# Fitting a nanobody to a mixed aromatic and charged site on ZipA

The site on this target, listed as the gammaproteobacterial cell division protein ZipA, posed a problem of mixed chemistry. Phenylalanines and leucines lay close to acidic and basic side chains, so a binder had to cover hydrophobic surface without leaving polar groups buried and unpaired.

Target sequence: MNMLGTLYFMTGKMGAGKSTFAERYAREHSVALISEDAWLAALYPDEIRNFSDFLDRHKRLLSVMQPHIQSLLQVGTSVILDFPANTVAARQGFKQLAEAVGANHQLFHLDVADELCLSRLETRRTEQPERAHFDTPEVFEQVTALFEEPTSDEALNVTVVTHTG

Starting nanobody (VHH): EVQLVESGGGLVQAGGSLRLSCAASGSFDDVLIVGWYRQAPGKQRVVVASIDLGGSTFYSNSVKGRFTISRDNAKNTVYLQMNSLKPEDTAVYYCWLLFPNLNIYWGQGTQVTVSS

Structure prediction before any mutation:
Amino acid sequence: MNMLGTLYFMTGKMGAGKSTFAERYAREHSVALISEDAWLAALYPDEIRNFSDFLDRHKRLLSVMQPHIQSLLQVGTSVILDFPANTVAARQGFKQLAEAVGANHQLFHLDVADELCLSRLETRRTEQPERAHFDTPEVFEQVTALFEEPTSDEALNVTVVTHTG
Amino acid sequence: EVQLVESGGGLVQAGGSLRLSCAASGSFDDVLIVGWYRQAPGKQRVVVASIDLGGSTFYSNSVKGRFTISRDNAKNTVYLQMNSLKPEDTAVYYCWLLFPNLNIYWGQGTQVTVSS
């Protein structure tokens, strides 16, 4: 009897450490890491010069990536997604992706204190000065206002992570 | 293939007004936040205004009450109405947007110069 893989996805505020967590989890638990940003960079080097280019390549990539995820789950390989599921709709979409092939899911809720998120954004301002004007408390507040906390009504399997490091 | 394209910049006397526009060939329907940031000569870049899908706006303290941001998703355009301009508002103004993957995209900028 072939056990199905689990689909892992994450929710967390800007600066919560989602990419670092996903990379570490994949490495430590024999889980396949799928990162849209990494795939776009590898498949389309120097092709995404504006938002219109991004939208086109994003849609093309999703049409391949989603069936591929399901194939991995069906052969017993677990997958962790390195992009945010910060709305109810996004989390339900990922849950449905797994359920369509009978696979389980697990949400990691990176419930990191705002102060730590802001501290990590301040470090990123130094490391990535070209984008520093977006790594501010003001932008953090705007993005956080769009964050939808996971609730029991979503019927998700949730693991809360309070420290990512 | 079309970029975020800013327009409406120029030279204006203090106390005057300008209206900046940012147009994209891609749809704004999925864009979570769209806004403007500016960079004055020798200064850091700062976000000055933004508007989200629900119409909620943010303004930096330096422009609040003087600048108004709006978006028109049917035209894939965001506007910044700038009134009561001051010499301190002199900068290159850039349109920017946030997509649901939390990535940010921005344009080439338009120069605004406010003379005293």

All structures and binding effects here came from computation rather than experiment. Residues are numbered sequentially along each chain, not by an antibody scheme. Each step altered the nanobody and was compared with the reference, the best design up to that point.

## Step 1: proline 100 to glutamate

Pro100, in CDR3, only grazed the target's Pro84. Its substitution was computed to be unfavorable. No reliable pose emerged, and the slight original contact did little to explain why.

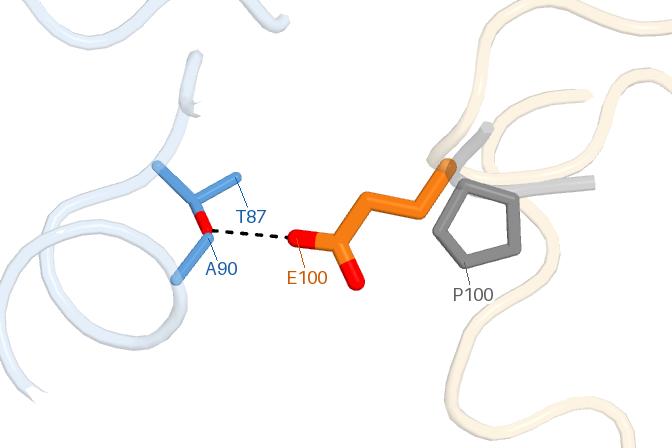
Proline 100 to glutamate near the target's Thr87 and Ala90, with the old side chain gray, the new one orange and target residues blue. Throughout, dashed lines are the polar contacts of just the one model drawn; only those that persist from model to model count as bonds in the text.

## Step 2: phenylalanine 58 to tyrosine

In CDR2, Phe58 rested against the target's Glu138. Adding a hydroxyl to its ring was computed to be strongly unfavorable. The complex could not be modelled with confidence, leaving so large an effect unexplained.

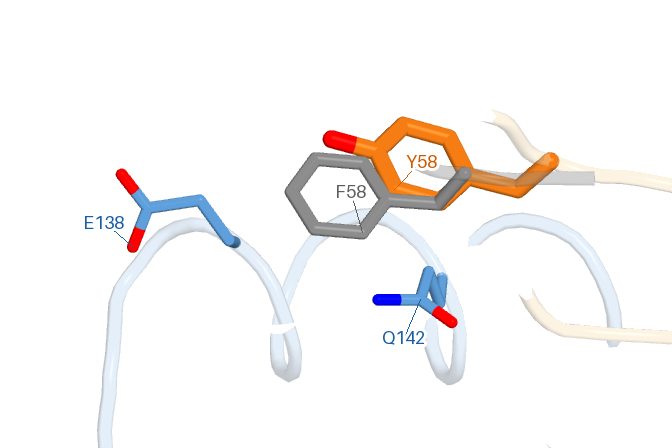
Phenylalanine 58 to tyrosine, with the target's Glu138 and Gln142.

## Step 3: glycine 26 to valine, aspartate 52 to leucine, phenylalanine 58 to tyrosine

Gly26 in CDR1 brushed the target's Leu55, while in CDR2 Asp52 lay against its Leu146 and Phe58 against its Glu138. Together the substitutions were computed to be very unfavorable. The pose was uncertain, and since Tyr58 alone had fared similarly, little could be learned about the others.

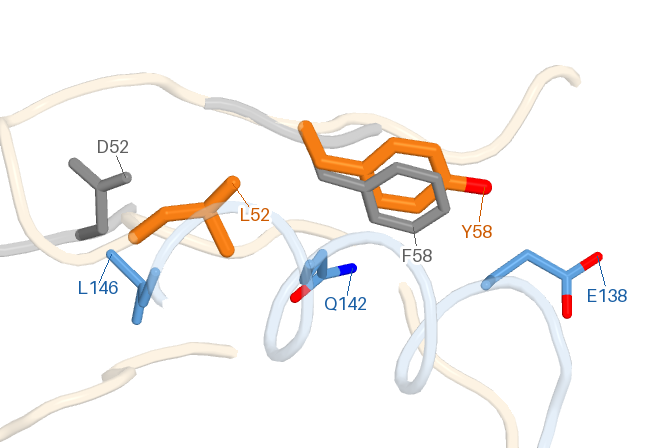
Phenylalanine 58 to tyrosine and aspartate 52 to leucine, overlaid on the earlier pose, with the target's Glu138, Gln142 and Leu146.

## Step 4: isoleucine 104 to valine

Ile104 of CDR3 helped surround the target's Phe134. Shortening it by a carbon was computed to be highly unfavorable, with no dependable pose. The full isoleucine may have been needed to fill the space beside that ring.

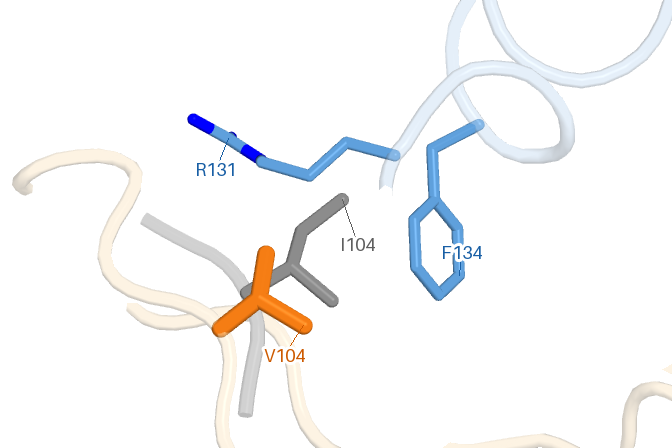
Isoleucine 104 to valine, overlaid on the earlier pose, with the target's Arg131 and Phe134.

## Step 5: proline 100 to glutamate, leucine 102 to glutamate, asparagine 103 to arginine

Within CDR3, Pro100 grazed the target's Pro84, Leu102 leaned on the same residue, and Asn103 hydrogen-bonded to the target's Asp37. The combination was computed to be roughly neutral and was not kept.

Glu102 formed a salt bridge with the target's Lys18. Arg103 formed another with its Asp37 and lay against its Phe54, while Glu100 skimmed the target's Pro84 to Thr87 stretch and Ala90. The charge pairs may have offset the cost that Glu100 had shown alone.

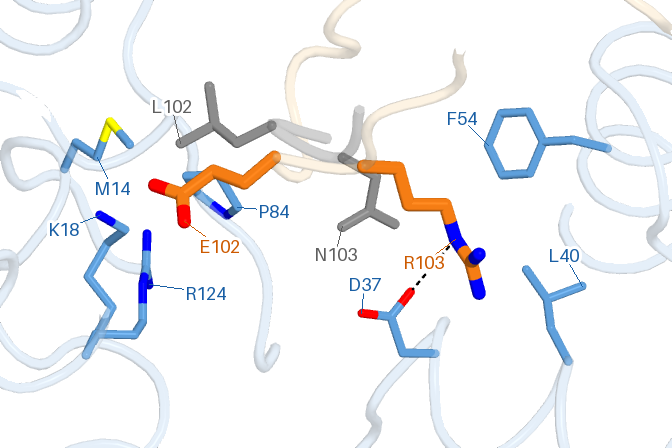
Leucine 102 to glutamate and asparagine 103 to arginine, with target residues including Lys18, Asp37, Phe54 and Pro84.

## Step 6: glycine 54 to asparagine

Gly54 of CDR2 had no consistent contact with the target. Asparagine here was computed to be favorable, and the variant became the reference. The new side chain just reached the target's Leu146, a touch too light to explain the gain fully.

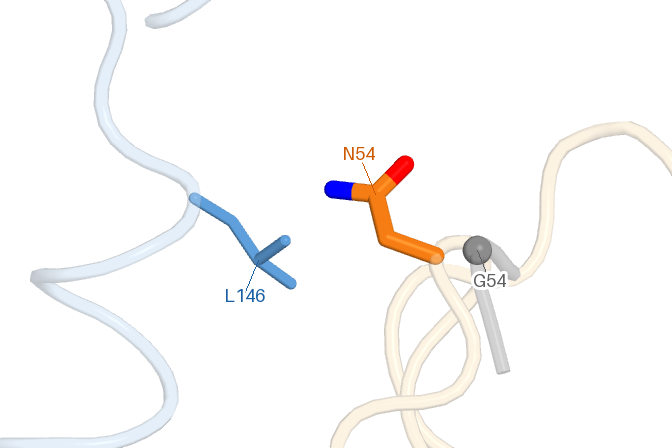
Glycine 54 to asparagine beside the target's Leu146.

## Step 7: leucine 32 to phenylalanine

In the reference, Leu32 of CDR1 made only glancing contact with the target's Leu146. The larger side chain was computed to be markedly unfavorable. Phe32 did settle against that leucine, so closer contact was no guarantee of improvement; the ring may have crowded neighboring loops.

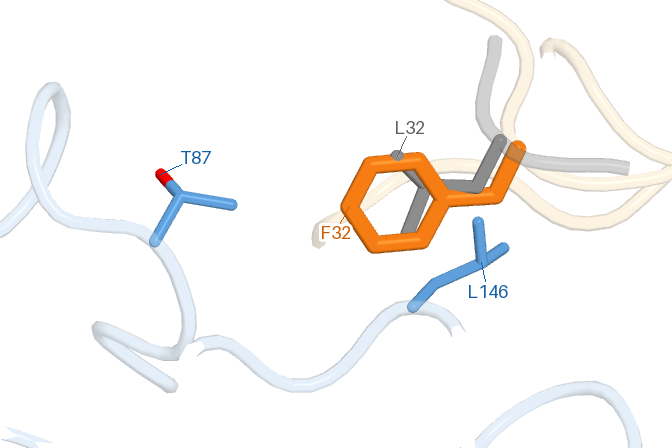
Leucine 32 to phenylalanine, with the target's Thr87 and Leu146.

## Step 8: leucine 32 to valine, aspartate 52 to leucine, leucine 97 to isoleucine

Leu32 lightly touched the target's Leu146, Asp52 sat against it, and Leu97 in CDR3 met the target's Phe51. This set was computed to be strongly unfavorable and gave no trustworthy pose. Valine and isoleucine branch close to the backbone and might have fitted poorly, but no substitution was isolated.

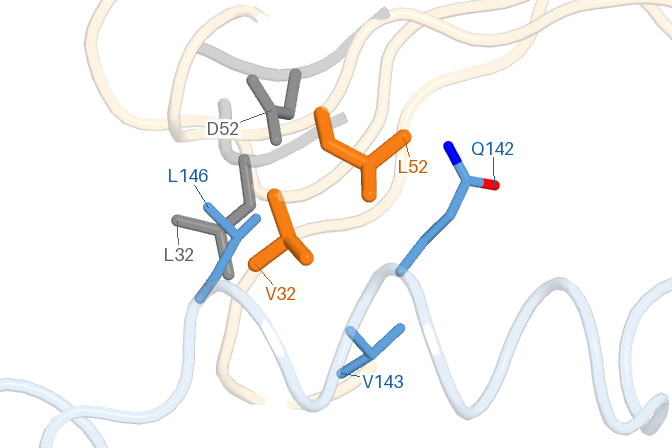
Aspartate 52 to leucine and leucine 32 to valine, overlaid on the earlier pose, with the target's Gln142, Val143 and Leu146.

## Step 9: proline 100 to asparagine, asparagine 101 to glutamate, tyrosine 105 to asparagine

Along CDR3, Pro100 brushed the target's Pro84, Asn101 lay on its Phe83, and Tyr105 contacted its Phe51 and Phe54. Replacing all three was computed to be very unfavorable, and the binding mode was unresolved. Lost aromatic packing, a looser loop or the added charge could each have contributed.

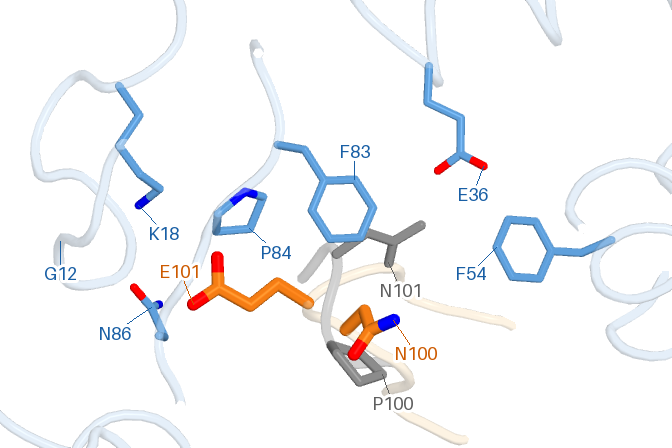
Asparagine 101 to glutamate and proline 100 to asparagine, overlaid on the earlier pose, with target residues including Glu36, Phe83 and Pro84.

## Step 10: asparagine 54 to glycine, leucine 97 to tyrosine, tyrosine 105 to tryptophan

Asn54 grazed the target's Leu146, Leu97 touched its Phe51, and Tyr105 touched both its Phe51 and Phe54. The result was computed to be heavily unfavorable, without a credible pose. The enlarged side chains may have competed for room around the target's Phe51, though the variant also undid the gain from step 6.

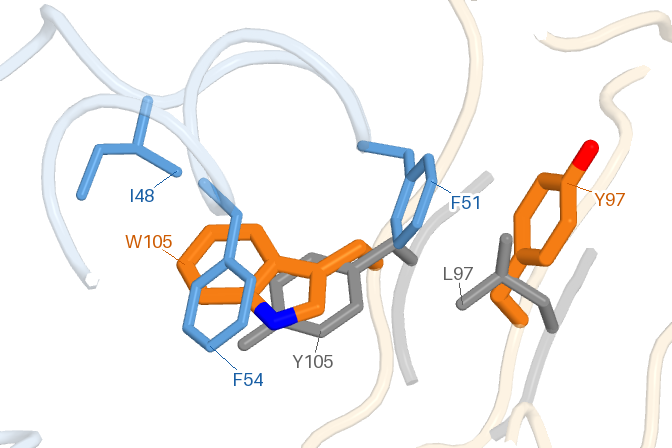
Tyrosine 105 to tryptophan and leucine 97 to tyrosine, with the target's Ile48, Phe51 and Phe54.

## Step 11: asparagine 101 to glutamine

Asn101 rested on the target's Phe83. Lengthening it by a methylene was computed to be sharply unfavorable. No reliable pose remained, perhaps because the space suited only the shorter amide.

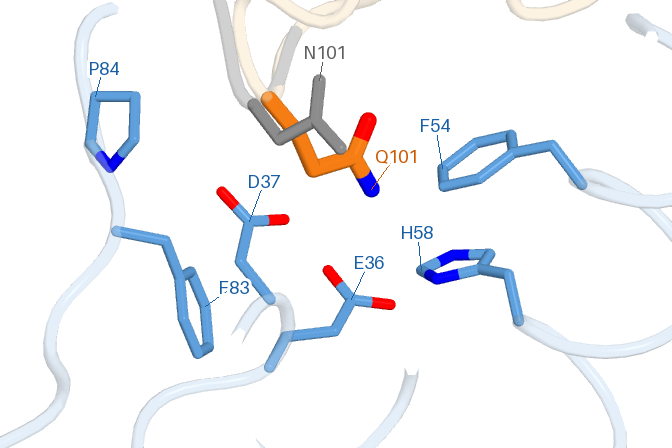
Asparagine 101 to glutamine, with target residues including Glu36, Asp37, Phe83 and Pro84.

## Step 12: asparagine 103 to serine

Asn103 supplied a hydrogen bond to the target's Asp37. Serine was computed to be strongly unfavorable, leaving the pose in doubt. Its hydroxyl can donate a hydrogen bond but may have fallen short of the carboxylate.

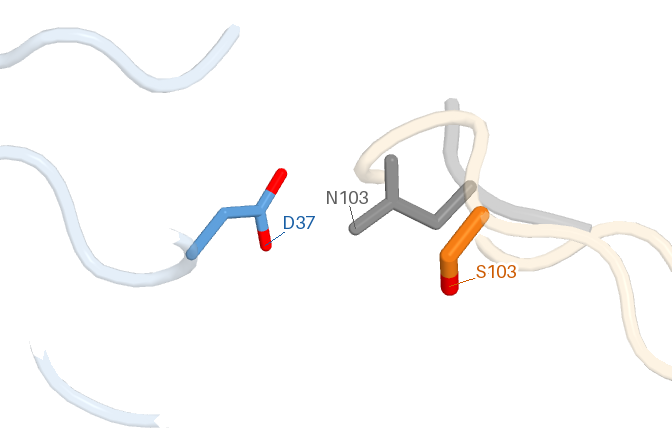
Asparagine 103 to serine near the target's Asp37.

## Step 13: asparagine 103 to histidine

The same asparagine, partner to the target's Asp37, was exchanged for an imidazole. This too was computed to be very unfavorable, with no confident placement. Size alone seemed an unlikely cause, since arginine had been accommodated in step 5, albeit with other substitutions. The rigid ring may have aimed its donor poorly.

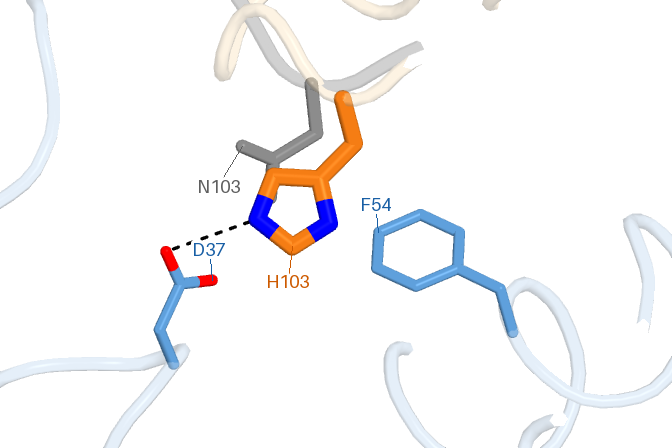
Asparagine 103 to histidine, with the target's Asp37 and Phe54.

## Step 14: leucine 98 to valine

Leu98 of CDR3 lay against the target's Val143. Valine was computed to be highly unfavorable, and the pose was unreliable. Its shorter, beta-branched side chain may have disturbed local packing or the loop's shape.

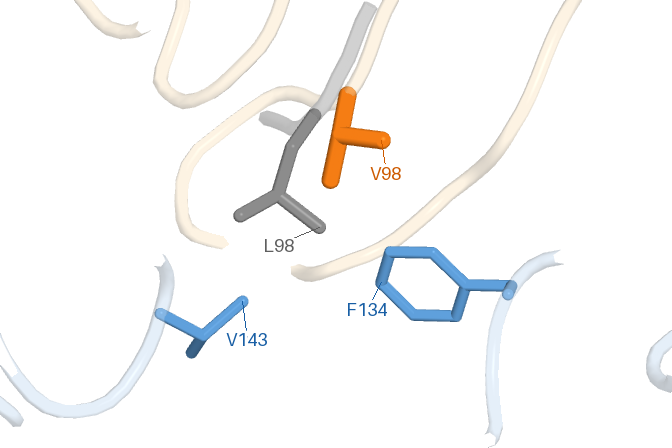
Leucine 98 to valine, with the target's Phe134 and Val143.

## Step 15: tyrosine 105 to methionine

The ring of Tyr105 sat against the target's Phe51 and Phe54. Methionine in its place was computed to be markedly unfavorable.

Met105 lay instead along the target's Ile48, Arg49 and Asn50, and the binder's Val2 gained a backbone hydrogen bond to that asparagine. Meanwhile, the binder's Leu98 lost the target's Val143, and its Phe99 lost the target's Leu55. The tyrosine ring had probably helped hold CDR3 in position.

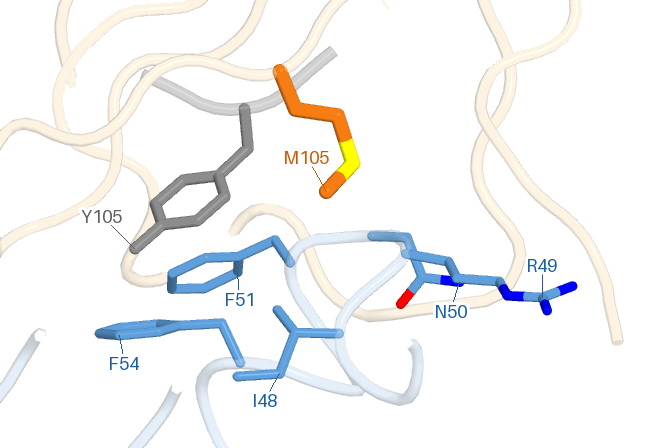
Tyrosine 105 to methionine, with the target's Ile48, Arg49, Asn50, Phe51 and Phe54.

## Step 16: leucine 102 to glycine

Leu102 leaned on the target's Pro84. Removing its side chain was computed to be strongly unfavorable. Gly102 merely brushed the target's Arg131, and unlike the glutamate of step 5, it offered no salt bridge in exchange for the lost packing.

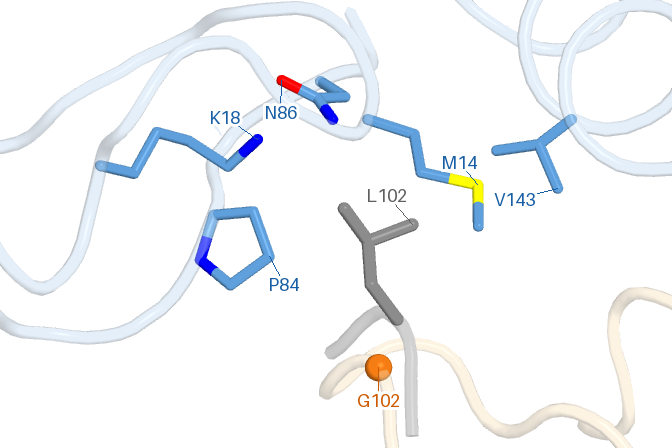
Leucine 102 to glycine, with target residues including Met14, Lys18 and Pro84.

## Step 17: leucine 53 to isoleucine

Leu53 in CDR2 made no persistent target contact. Its isomer was computed to be favorable and joined Asn54 in the reference. Ile53 lightly touched the target's Leu146. The branching may have steadied the loop, since that contact alone explained little.

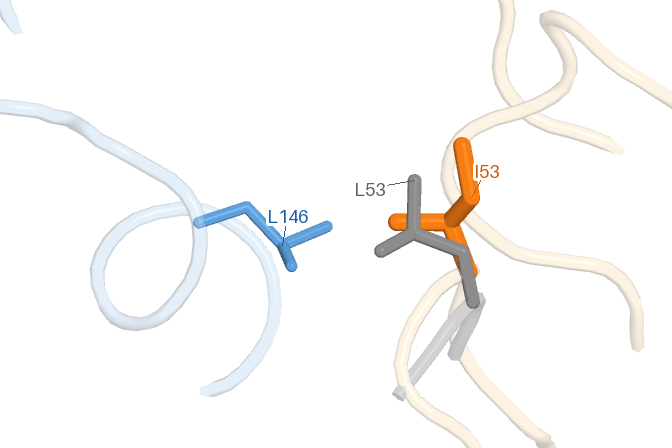
Leucine 53 to isoleucine beside the target's Leu146.

## Step 18: aspartate 52 to leucine, phenylalanine 58 to tyrosine, leucine 102 to glutamate

In the reference, Asp52 met the target's Leu146, Phe58 its Glu138 and Gln142, and Leu102 its Pro84. The three substitutions together were computed to be favorable and were carried forward.

Leu52 covered the target's Gln142 and Leu146, and Tyr58 rested on that glutamine. Glu102 lay against the target's Met14 and Pro84 while forming a salt bridge with its Lys18. The binder's Ile53 and Asn54 closed in on the target's Leu146, whereas its Ile33, Val47 and Leu98 lost contact with the target's Leu146, His133 and Val143, respectively.

Pairing the lysine and removing a carboxylate from a hydrophobic surface both made chemical sense, but no single substitution could be credited. Tyr58 had been costly alone in the starting design, so its effect probably depended on its surroundings.

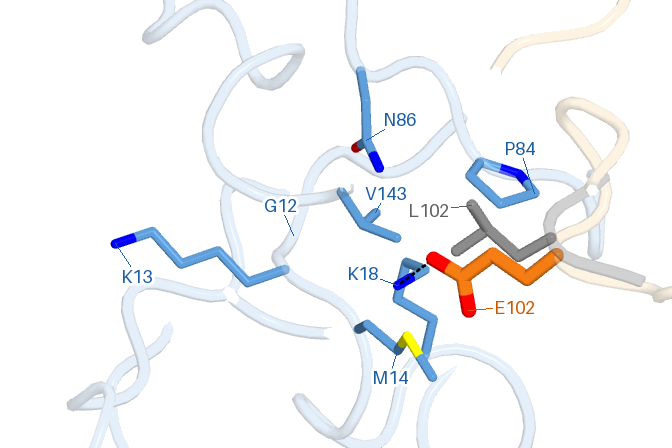
Leucine 102 to glutamate, with target residues including Met14, Lys18 and Pro84.

## The resulting design

The best design came from step 18 and carried Leu52, Ile53, Asn54, Tyr58 and Glu102. It was computed to be far more favorable than the start, with a confidently predicted interface.

Final sequence: EVQLVESGGGLVQAGGSLRLSCAASGSFDDVLIVGWYRQAPGKQRVVVASILINGSTYYSNSVKGRFTISRDNAKNTVYLQMNSLKPEDTAVYYCWLLFPNENIYWGQGTQVTVSS

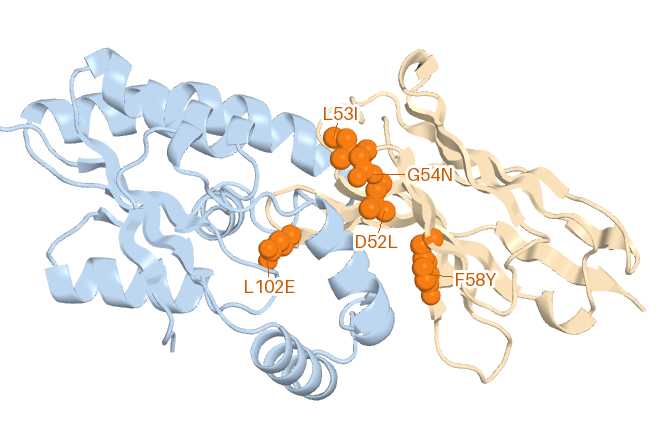
The whole final complex, with the target pale blue, the binder pale orange and side chains differing from the start as orange spheres.

## What the predictions favored

The predictions favored close hydrophobic packing on the target's aromatic residues. The binder's Val31, Leu97, Phe99 and Tyr105 covered the target's Phe51, with the last two also reaching its Phe54. The binder's Tyr37, Val47, Trp96, Ile104 and Trp106 surrounded the target's Phe134. At the target's Leu146, the preferred arrangement used the binder's aliphatic Leu32, Leu52 and Ile53 alongside Asn54.

Polar groups needed well-placed partners. The favored design had a short amide at binder position 101 against the target's Phe83, a donor at 103 for its Asp37, and Ser50 hydrogen-bonded to its Gln142. A carboxylate at binder position 102 paired with the target's Lys18, though it was assessed only in combinations.

The predictions argued against shortening binder residues 98, 102, 103 or 104, enlarging 32 or 101, placing histidine at 103, or giving up the ring at 105. Glutamate at 100 and tyrosine at 58 were disfavored as lone substitutions in the starting design.